# Fitting a nanobody to the helices and strand edge of Pcc1

A strand edge offers backbone hydrogen bonds, while the helices beside it mix greasy side chains with charged ones. How can one nanobody satisfy both? That is the problem posed by this site on the transcription factor Pcc1, from unclassified Candidatus Micrarchaeota. Every structure and binding outcome here is computed, and none is measured in an assay.

Target sequence: MKAVIETGFANANAAKKALSVMKTTSPKAEDEDDSAAVKRAEVTFSCKGSSLHCVVSAKDFTALRARVTSLLRDLRVVYDAAEAAQGN

Starting nanobody: QVQLQESGGGLVQAGGSLRLSCAASGNTVRDNYVGWYRQAPGKEREFVAGIYYGTRVYADSVKGRFTISRDNAKNTVYLQMNSLKPEDTAVYYCAALDLDTYNDYWGQGTQVTVSS

A model of the two together, with the target as the first chain:
């Protein structure tokens, strides 16, 4: 089963910077979520224009939900940092 | 205390469109992940779409047909459903999820029926 995550940024350069951060930033090792469920999901990242896209693939709903919720927390941090850099 | 109320369900022909609304109390839409889920009779509940700040999530099966959006001033999340198929027939639930505690809050559901 798959989910598509989309985060919009102010411009394509901001999205590319966010992509780089997401690819090089490990998920937090101290995550309170079920770490085994997060690891059972595969994630790919890409940019389309000013949007960062993540595709999450997992065998079951529990693994999918765990990885998606972990990514949502990381994406919020990256998004807020990008907004602060734009003077927002 | 979080309260959620869905609306906008109904009967529609295949290929048609519906817009669902999830009205929430307080700042729930601004501050929390809000998701849409659906459950057909005899099937497991499945994820449909979600929104959290600047991020949107879609199940692969609805990507390109469904669009999630929100209005923070009205504390409401919308699900625009286009190109509806009979397979989309289900009770649709909205839910708010606190990503720190994983506590969630559910609406009562709204029926969507897509006839061929």
């Amino acid at each position: 089963m798959k989910a598509v995550i989309e985060t919009g940024f102010a411009n394509a350069n901001a999205a590319k910077k966010a992509l780089s951060v997401m690819k090089t930033t490990s998920p937090k090792a101290e995550d309170e979520d079920d770490s085994a469920a997060v690891k059972r999901a595969e994630v790919t990242f890409s940019c389309k224009g000013s949007s960062l896209h993540c595709v999450v693939s997992a065998k079951d709903f529990t693994a999918l939900r765990a990885r998606v919720t972990s990514l949502l927390r990381d994406l919020r941090v990256v998004y807020d940092a990008a907004e602060a850099a734009q003077g927002n | 205390q979080v309260q959620l109320q869905e609306s906008g369900g109904g009967l529609v022909q295949a290929g048609g469109s519906l817009r669902l609304s999830c009205a929430a109390s307080g700042n729930t839409v601004r501050d929390n992940y809000v998701g849409w889920y659906r459950q057909a009779p005899g099937k497991e509940r499945e994820f449909v779409a979600g929104i959290y700040y600047g991020t949107r999530v879609y199940a692969d099966s609805v990507k390109g047909r469904f669009t999630i959006s929100r209005d923070n001033a009205k504390n409401t999340v919308y699900l625009q459903m286009n190109s509806l198929k009979p397979e989309d027939t289900a009770v649709y639930y909205c839910a708010a999820l606190d990503l720190d505690t994983y506590n969630d809050y559910w609406g009562q559901g709204t029926q969507v029926t897509v006839s061929s």

Numbering runs sequentially along each chain, without an antibody numbering scheme. Edits are always to the nanobody, and each trial is compared with the working design, the best so far.

## Trial 1: Y33F/Y53L/L97D

Y33 in CDR1 rests on target L72, Y53 in CDR2 hydrogen-bonds to target R76, and L97 in CDR3 grazes target R65 and T69. Is this variant predicted to bind worse?

Prediction: No, about equally, so the starting design stays. F33 and L53 still pack without hydroxyls, and D97 forms a salt bridge with target R65. Gains and losses may cancel.

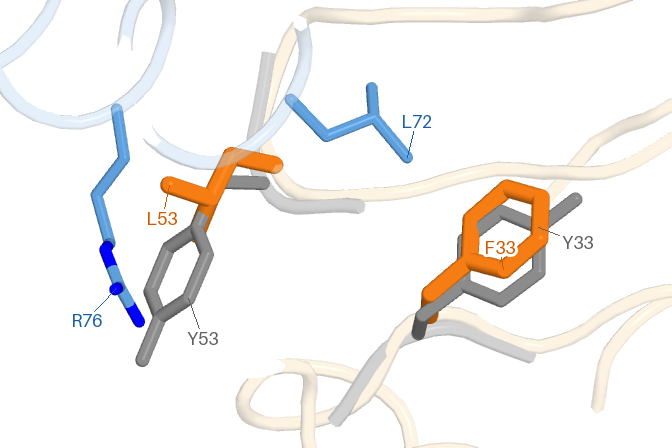
Y53L and Y33F beside target L72 and R76, with old side chains gray, new ones orange and target residues blue. Throughout, dashed lines are the polar contacts of just the one model drawn; the text counts only contacts that most of the models share.

## Trial 2: R56K/V57P/Y102V

In CDR2, R56 pairs its backbone with target E6, and V57 touches target I5 and V68. Y102 in CDR3 hydrogen-bonds to target R73. Can I order this variant without expecting to lose binding?

Prediction: No, binding likely drops sharply, and no reliable pose emerges. Proline lacks a backbone NH and could disrupt the strand pairing, though the other edits may contribute.

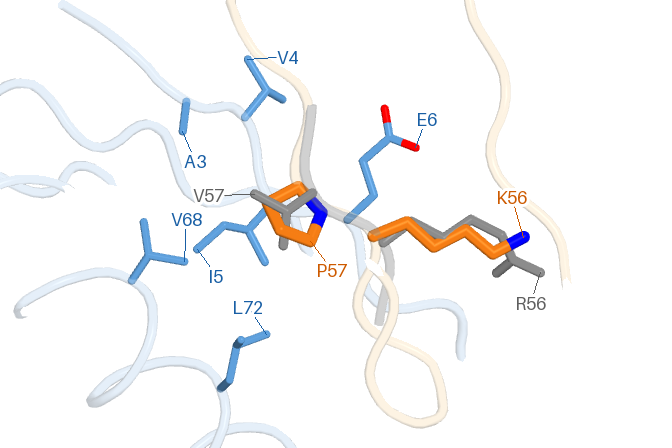
V57P and R56K, overlaid on the earlier pose near target I5, E6 and V68.

## Trial 3: Y53R/T55M/R56L

These CDR2 residues hydrogen-bond to target R76, T7 and the E6 backbone, respectively. Would the variant be preferred over the working design?

Prediction: Yes, it binds better and becomes the working design. R53 bridges to target D80, despite sitting near the like-charged R76. M55 spreads across target T7, L72, L75 and R76, and L56 keeps the backbone bond. Extra nonpolar burial is a plausible reason, but this trial cannot separate the edits.

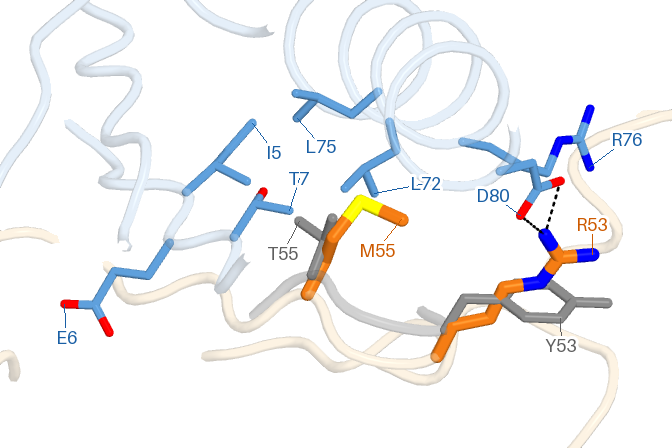
T55M and Y53R among target T7, L72, L75, R76 and D80.

## Trial 4: D104V

D104 in CDR3 forms a salt bridge with target R65. Is the valine variant expected to bind worse?

Prediction: Yes, far worse, with no dependable placement on the target. Valine cannot balance the arginine's charge, which probably accounts for the loss.

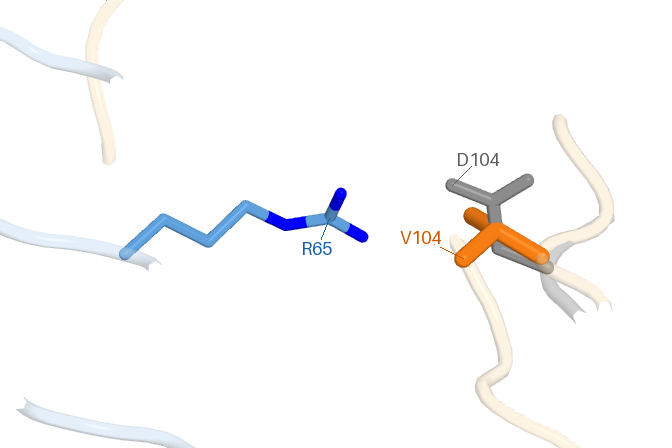
D104V, overlaid on the earlier pose beside target R65.

## Trial 5: L56F/Y58M/A59W

In CDR2, L56 and Y58 pair with the backbone of target E6 and V4, while A59 brushes target K2 and A3. Can I order these edits and expect binding to hold?

Prediction: No, it likely falls steeply. Both backbone bonds survive and W59 adds little contact, but framework K63 loses its salt bridge to target E6, and Y33 leaves target T69. The new side chains may shift how the nanobody sits.

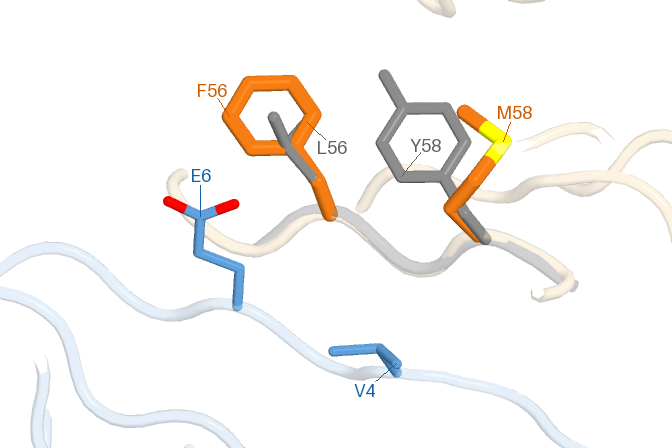
Y58M and L56F along target V4 and E6.

## Trial 6: L97D

L97 now lies against target T69. Would aspartate be preferred here?

Prediction: No, neither binds better, and L97 stays. D97 bridges to target R65, which D104 already engages. A second acid may only repay the cost of lost packing.

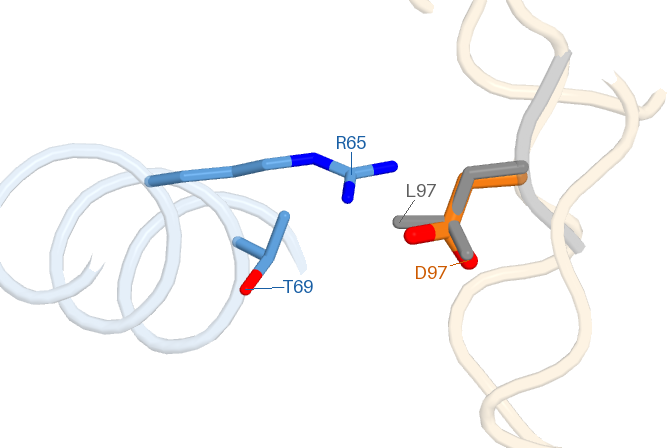
L97D between target R65 and T69.

## Trial 7: L99A

L99 in CDR3 packs against target T69, L72 and R73, with a backbone hydrogen bond to R73. Is the alanine variant predicted to bind worse?

Prediction: Yes, much worse, and its pose is uncertain. Alanine has the same backbone, so the loss probably comes from removing the side chain that covers this patch.

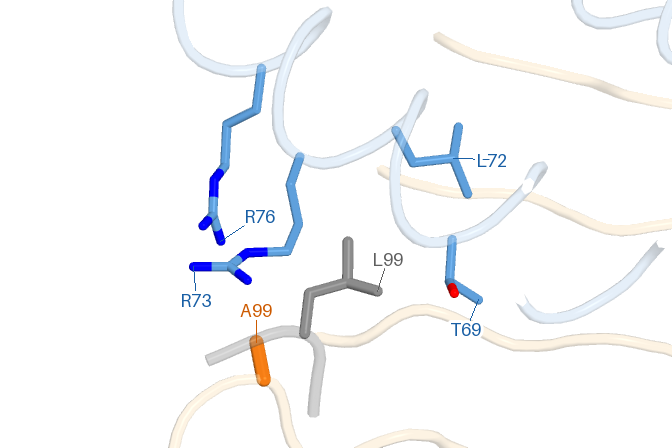
L99A, overlaid on the earlier pose near target T69, L72 and R73.

## Trial 8: Y33T/V57L/Y102F

Y33 covers target T69 and L72, V57 meets target I5, V68 and L72, and Y102 skims target T69 and R73. Can I order this set without expecting a loss?

Prediction: No, binding likely drops heavily, with no convincing pose. Threonine may leave a gap, or leucine may crowd the space between strand and helix. No single edit can be blamed.

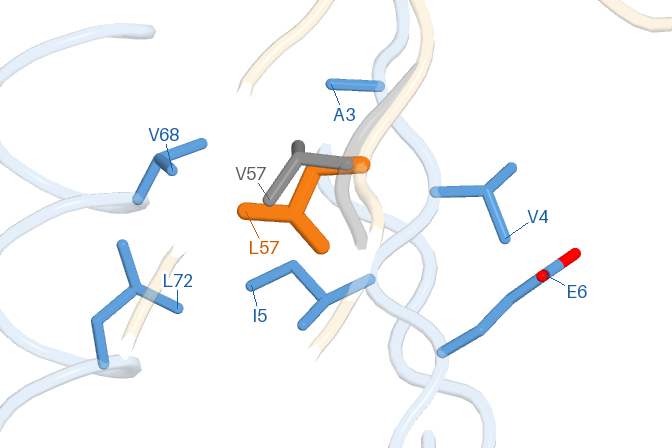
V57L, overlaid on the earlier pose near target I5, V68 and L72.

## Trial 9: M55T

M55 touches target T7, L72, L75 and R76. Would the original threonine be preferred?

Prediction: No, the working design binds far better, and the variant has no trustworthy pose. Methionine's long, flexible side chain probably fills space that threonine cannot reach. The starting design does dock with T55, so the penalty seems to depend on the neighbouring edits.

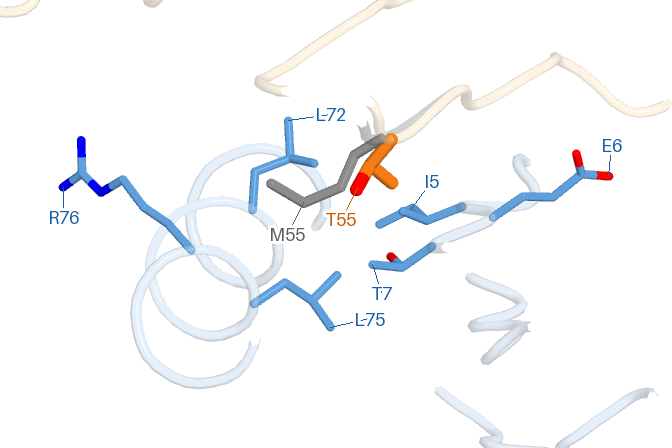
M55T, overlaid on the earlier pose near target T7, L72, L75 and R76.

## Trial 10: R53L

R53 lies along target R76 and bridges to target D80. Is leucine expected to bind worse?

Prediction: No, it is roughly equivalent, and R53 stays. L53 still packs against R76. Losing the salt bridge may be offset by removing the repulsion between two arginines.

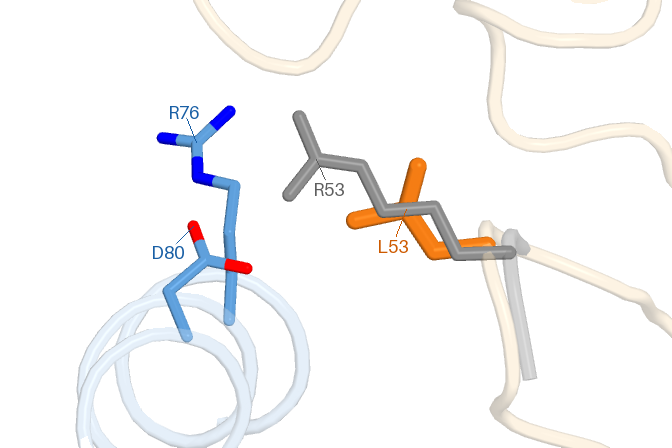
R53L beside target R76 and D80.

## Trial 11: G54V

G54 in CDR2 makes only faint contact with target E6, T7 and G8. Can I order G54V without expecting to lose binding?

Prediction: Yes, binding should improve, and this becomes the working design. V54 reaches target Y79, and the nanobody's Y52 regains contact with target L72. Valine probably helps by burying aromatic surface, and it may also stiffen the loop.

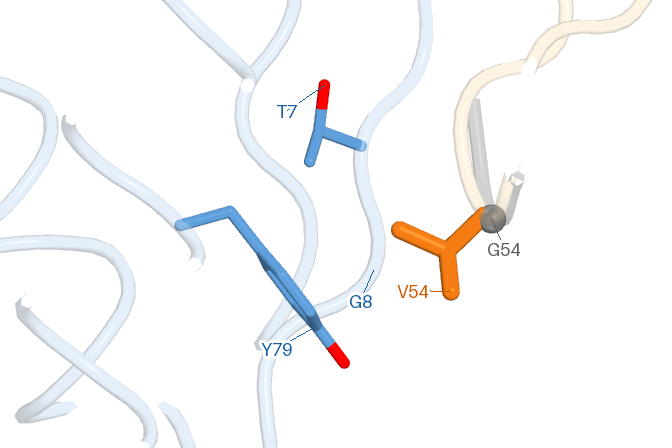
G54V near target T7, G8 and Y79.

## Trial 12: A59L/L99Y/Y102F

A59 grazes target K2 and A3, L99 contacts target T69 and R73, and Y102 leans on that same arginine. Would this variant be preferred?

Prediction: No, the working design binds much better. L59 and F102 make similar contacts, while Y99 keeps the packing and hydrogen-bonds to the T69 backbone. However, the backbone bond to R73 goes, as do the salt bridges from R53 and D100 to target D80 and R76. The larger ring may displace these neighbours, though it is not tested alone.

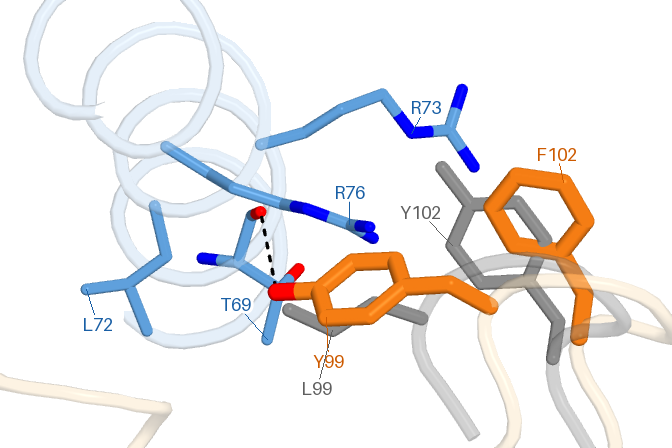
L99Y and Y102F near target T69, L72, R73 and R76.

## Trial 13: D104A

D104 still pairs with target R65. Is the alanine variant predicted to bind worse?

Prediction: Yes, by a wide margin, with no reliable pose. Since small alanine fares like branched valine, the missing carboxylate is a likelier cause than crowding.

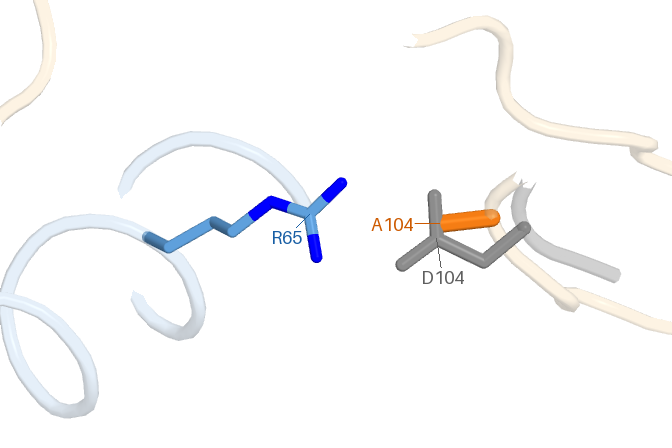
D104A, overlaid on the earlier pose beside target R65.

## Trial 14: L56T

L56 meets target E6 backbone to backbone. Can I order threonine here and expect binding to hold?

Prediction: No, binding likely drops sharply, and the placement becomes uncertain. Threonine could make the same bond and usually suits strands, so the contacts do not explain this result.

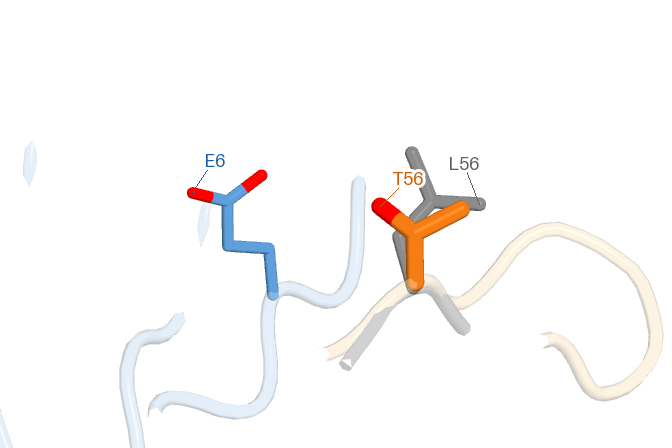
L56T, overlaid on the earlier pose beside target E6.

## Trial 15: Y33W/Y52T/L99W

Y33 sits on target T69 and L72, and L99 on target T69 and R73. Y52 in CDR2 packs against target L72 and R76, hydrogen-bonding to the latter. Would this variant be preferred?

Prediction: No, the working design binds far better, and no credible complex emerges. Two tryptophans may overfill the helix face, while threonine probably falls short of R76.

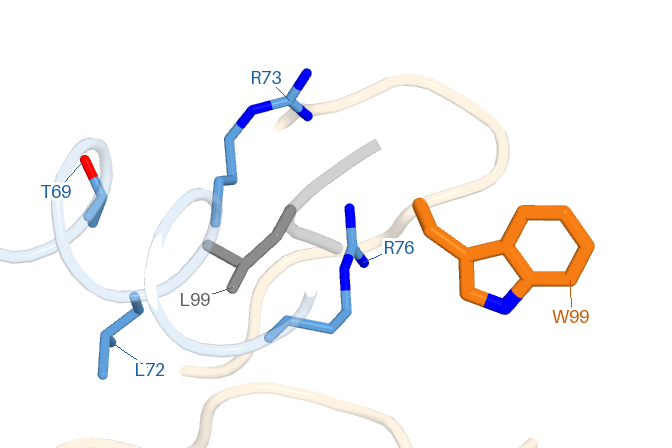
L99W, overlaid on the earlier pose near target T69, L72, R73 and R76.

## Trial 16: Y33R

Y33 lays its ring on target T69 and L72. Is arginine expected to bind worse?

Prediction: Yes, far worse, without a dependable pose. It likely trades flat packing for a positive charge near target R73. Phenylalanine is tolerated in trial 1, alongside other edits, suggesting that the ring matters more than the hydroxyl.

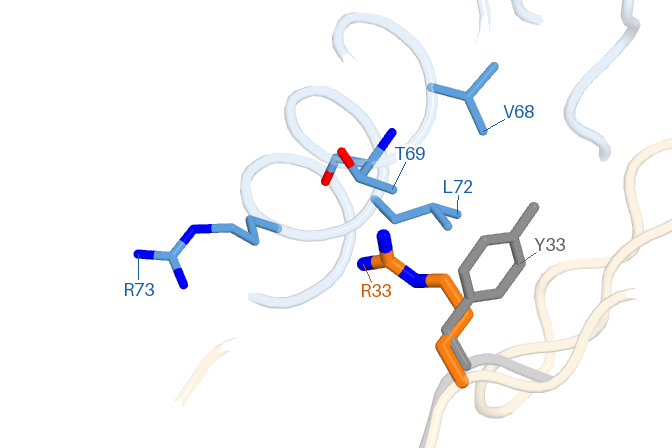
Y33R, overlaid on the earlier pose near target T69, L72 and R73.

## Trial 17: Y58L

Y58 pairs its backbone with target V4. Can I order Y58L without expecting to lose binding?

Prediction: Yes, binding should hold steady, and the working design is unchanged. L58 keeps the backbone bond, and framework E44 picks up contacts with target M1 and F61. The tyrosine ring appears dispensable.

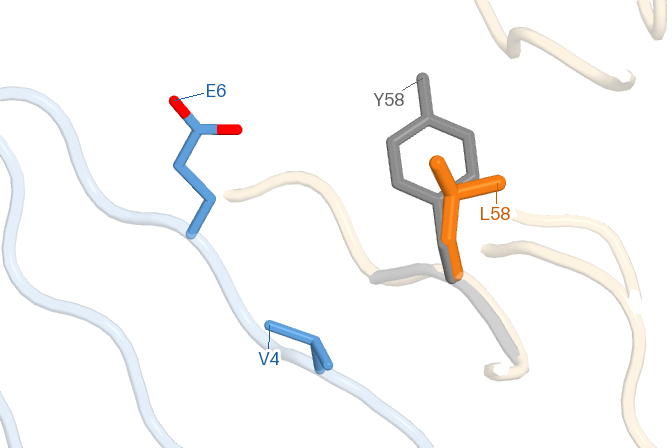
Y58L along target V4 and E6.

## Trial 18: Y52L/L56F/V57A

Y52 engages target L72 and R76, L56 pairs with target E6, and V57 touches target I5 and V68. Would this variant be preferred?

Prediction: No, the working design binds much better, and the variant's pose is unresolved. L52 cannot make tyrosine's hydrogen bond, and A57 may leave a cavity. F56 also appears in trial 5, so it may share responsibility.

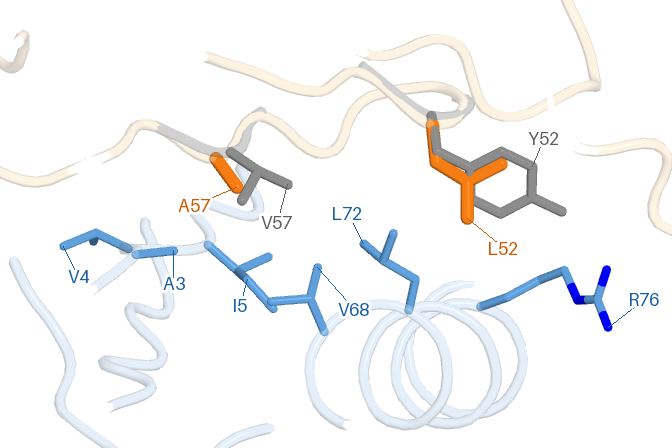
Y52L and V57A, overlaid on the earlier pose near target I5, V68, L72 and R76.

## The resulting design

The best design comes from trial 11 and carries Y53R/G54V/T55M/R56L, all in CDR2. It is predicted to bind far better than the start, with a confidently modelled interface.

Final nanobody: QVQLQESGGGLVQAGGSLRLSCAASGNTVRDNYVGWYRQAPGKEREFVAGIYRVMLVYADSVKGRFTISRDNAKNTVYLQMNSLKPEDTAVYYCAALDLDTYNDYWGQGTQVTVSS

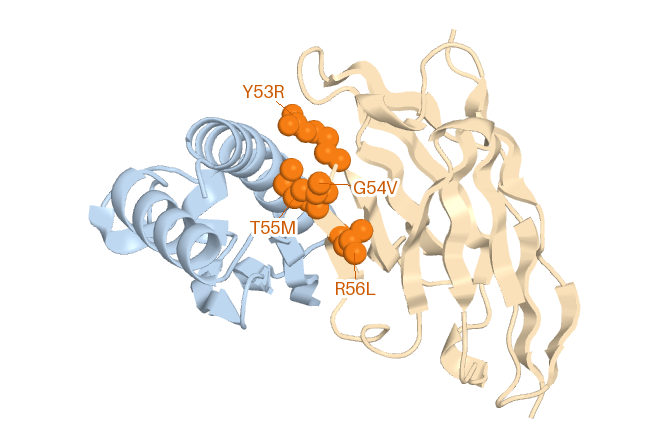
The final complex, with the target pale blue, the nanobody pale orange and changed side chains as orange spheres.

## What this target wants from a binder

The predictions favor backbone pairing along the target's strand edge, with nanobody positions 56, 58 and 60 meeting target E6, V4 and K2. Leucine suits 56, for unclear reasons, and 58 accepts tyrosine or leucine.

On the helical face, they favor well-fitted nonpolar side chains: M55 against target L72 and L75, V54 against target Y79, and L99 and an aromatic ring at 33 around target T69. Y52 and V57 look worth keeping, though they are only changed in combinations.

Among the charges, they favor an acid at nanobody position 104 facing target R65. Salt bridges from positions 53 and 97 appear optional.

They argue against removing that acid, shrinking 55 or 99, and placing arginine at 33 or threonine at 56. Proline at 57 and bulkier residues at 59 or 99 also look risky, on the weaker evidence of combined edits.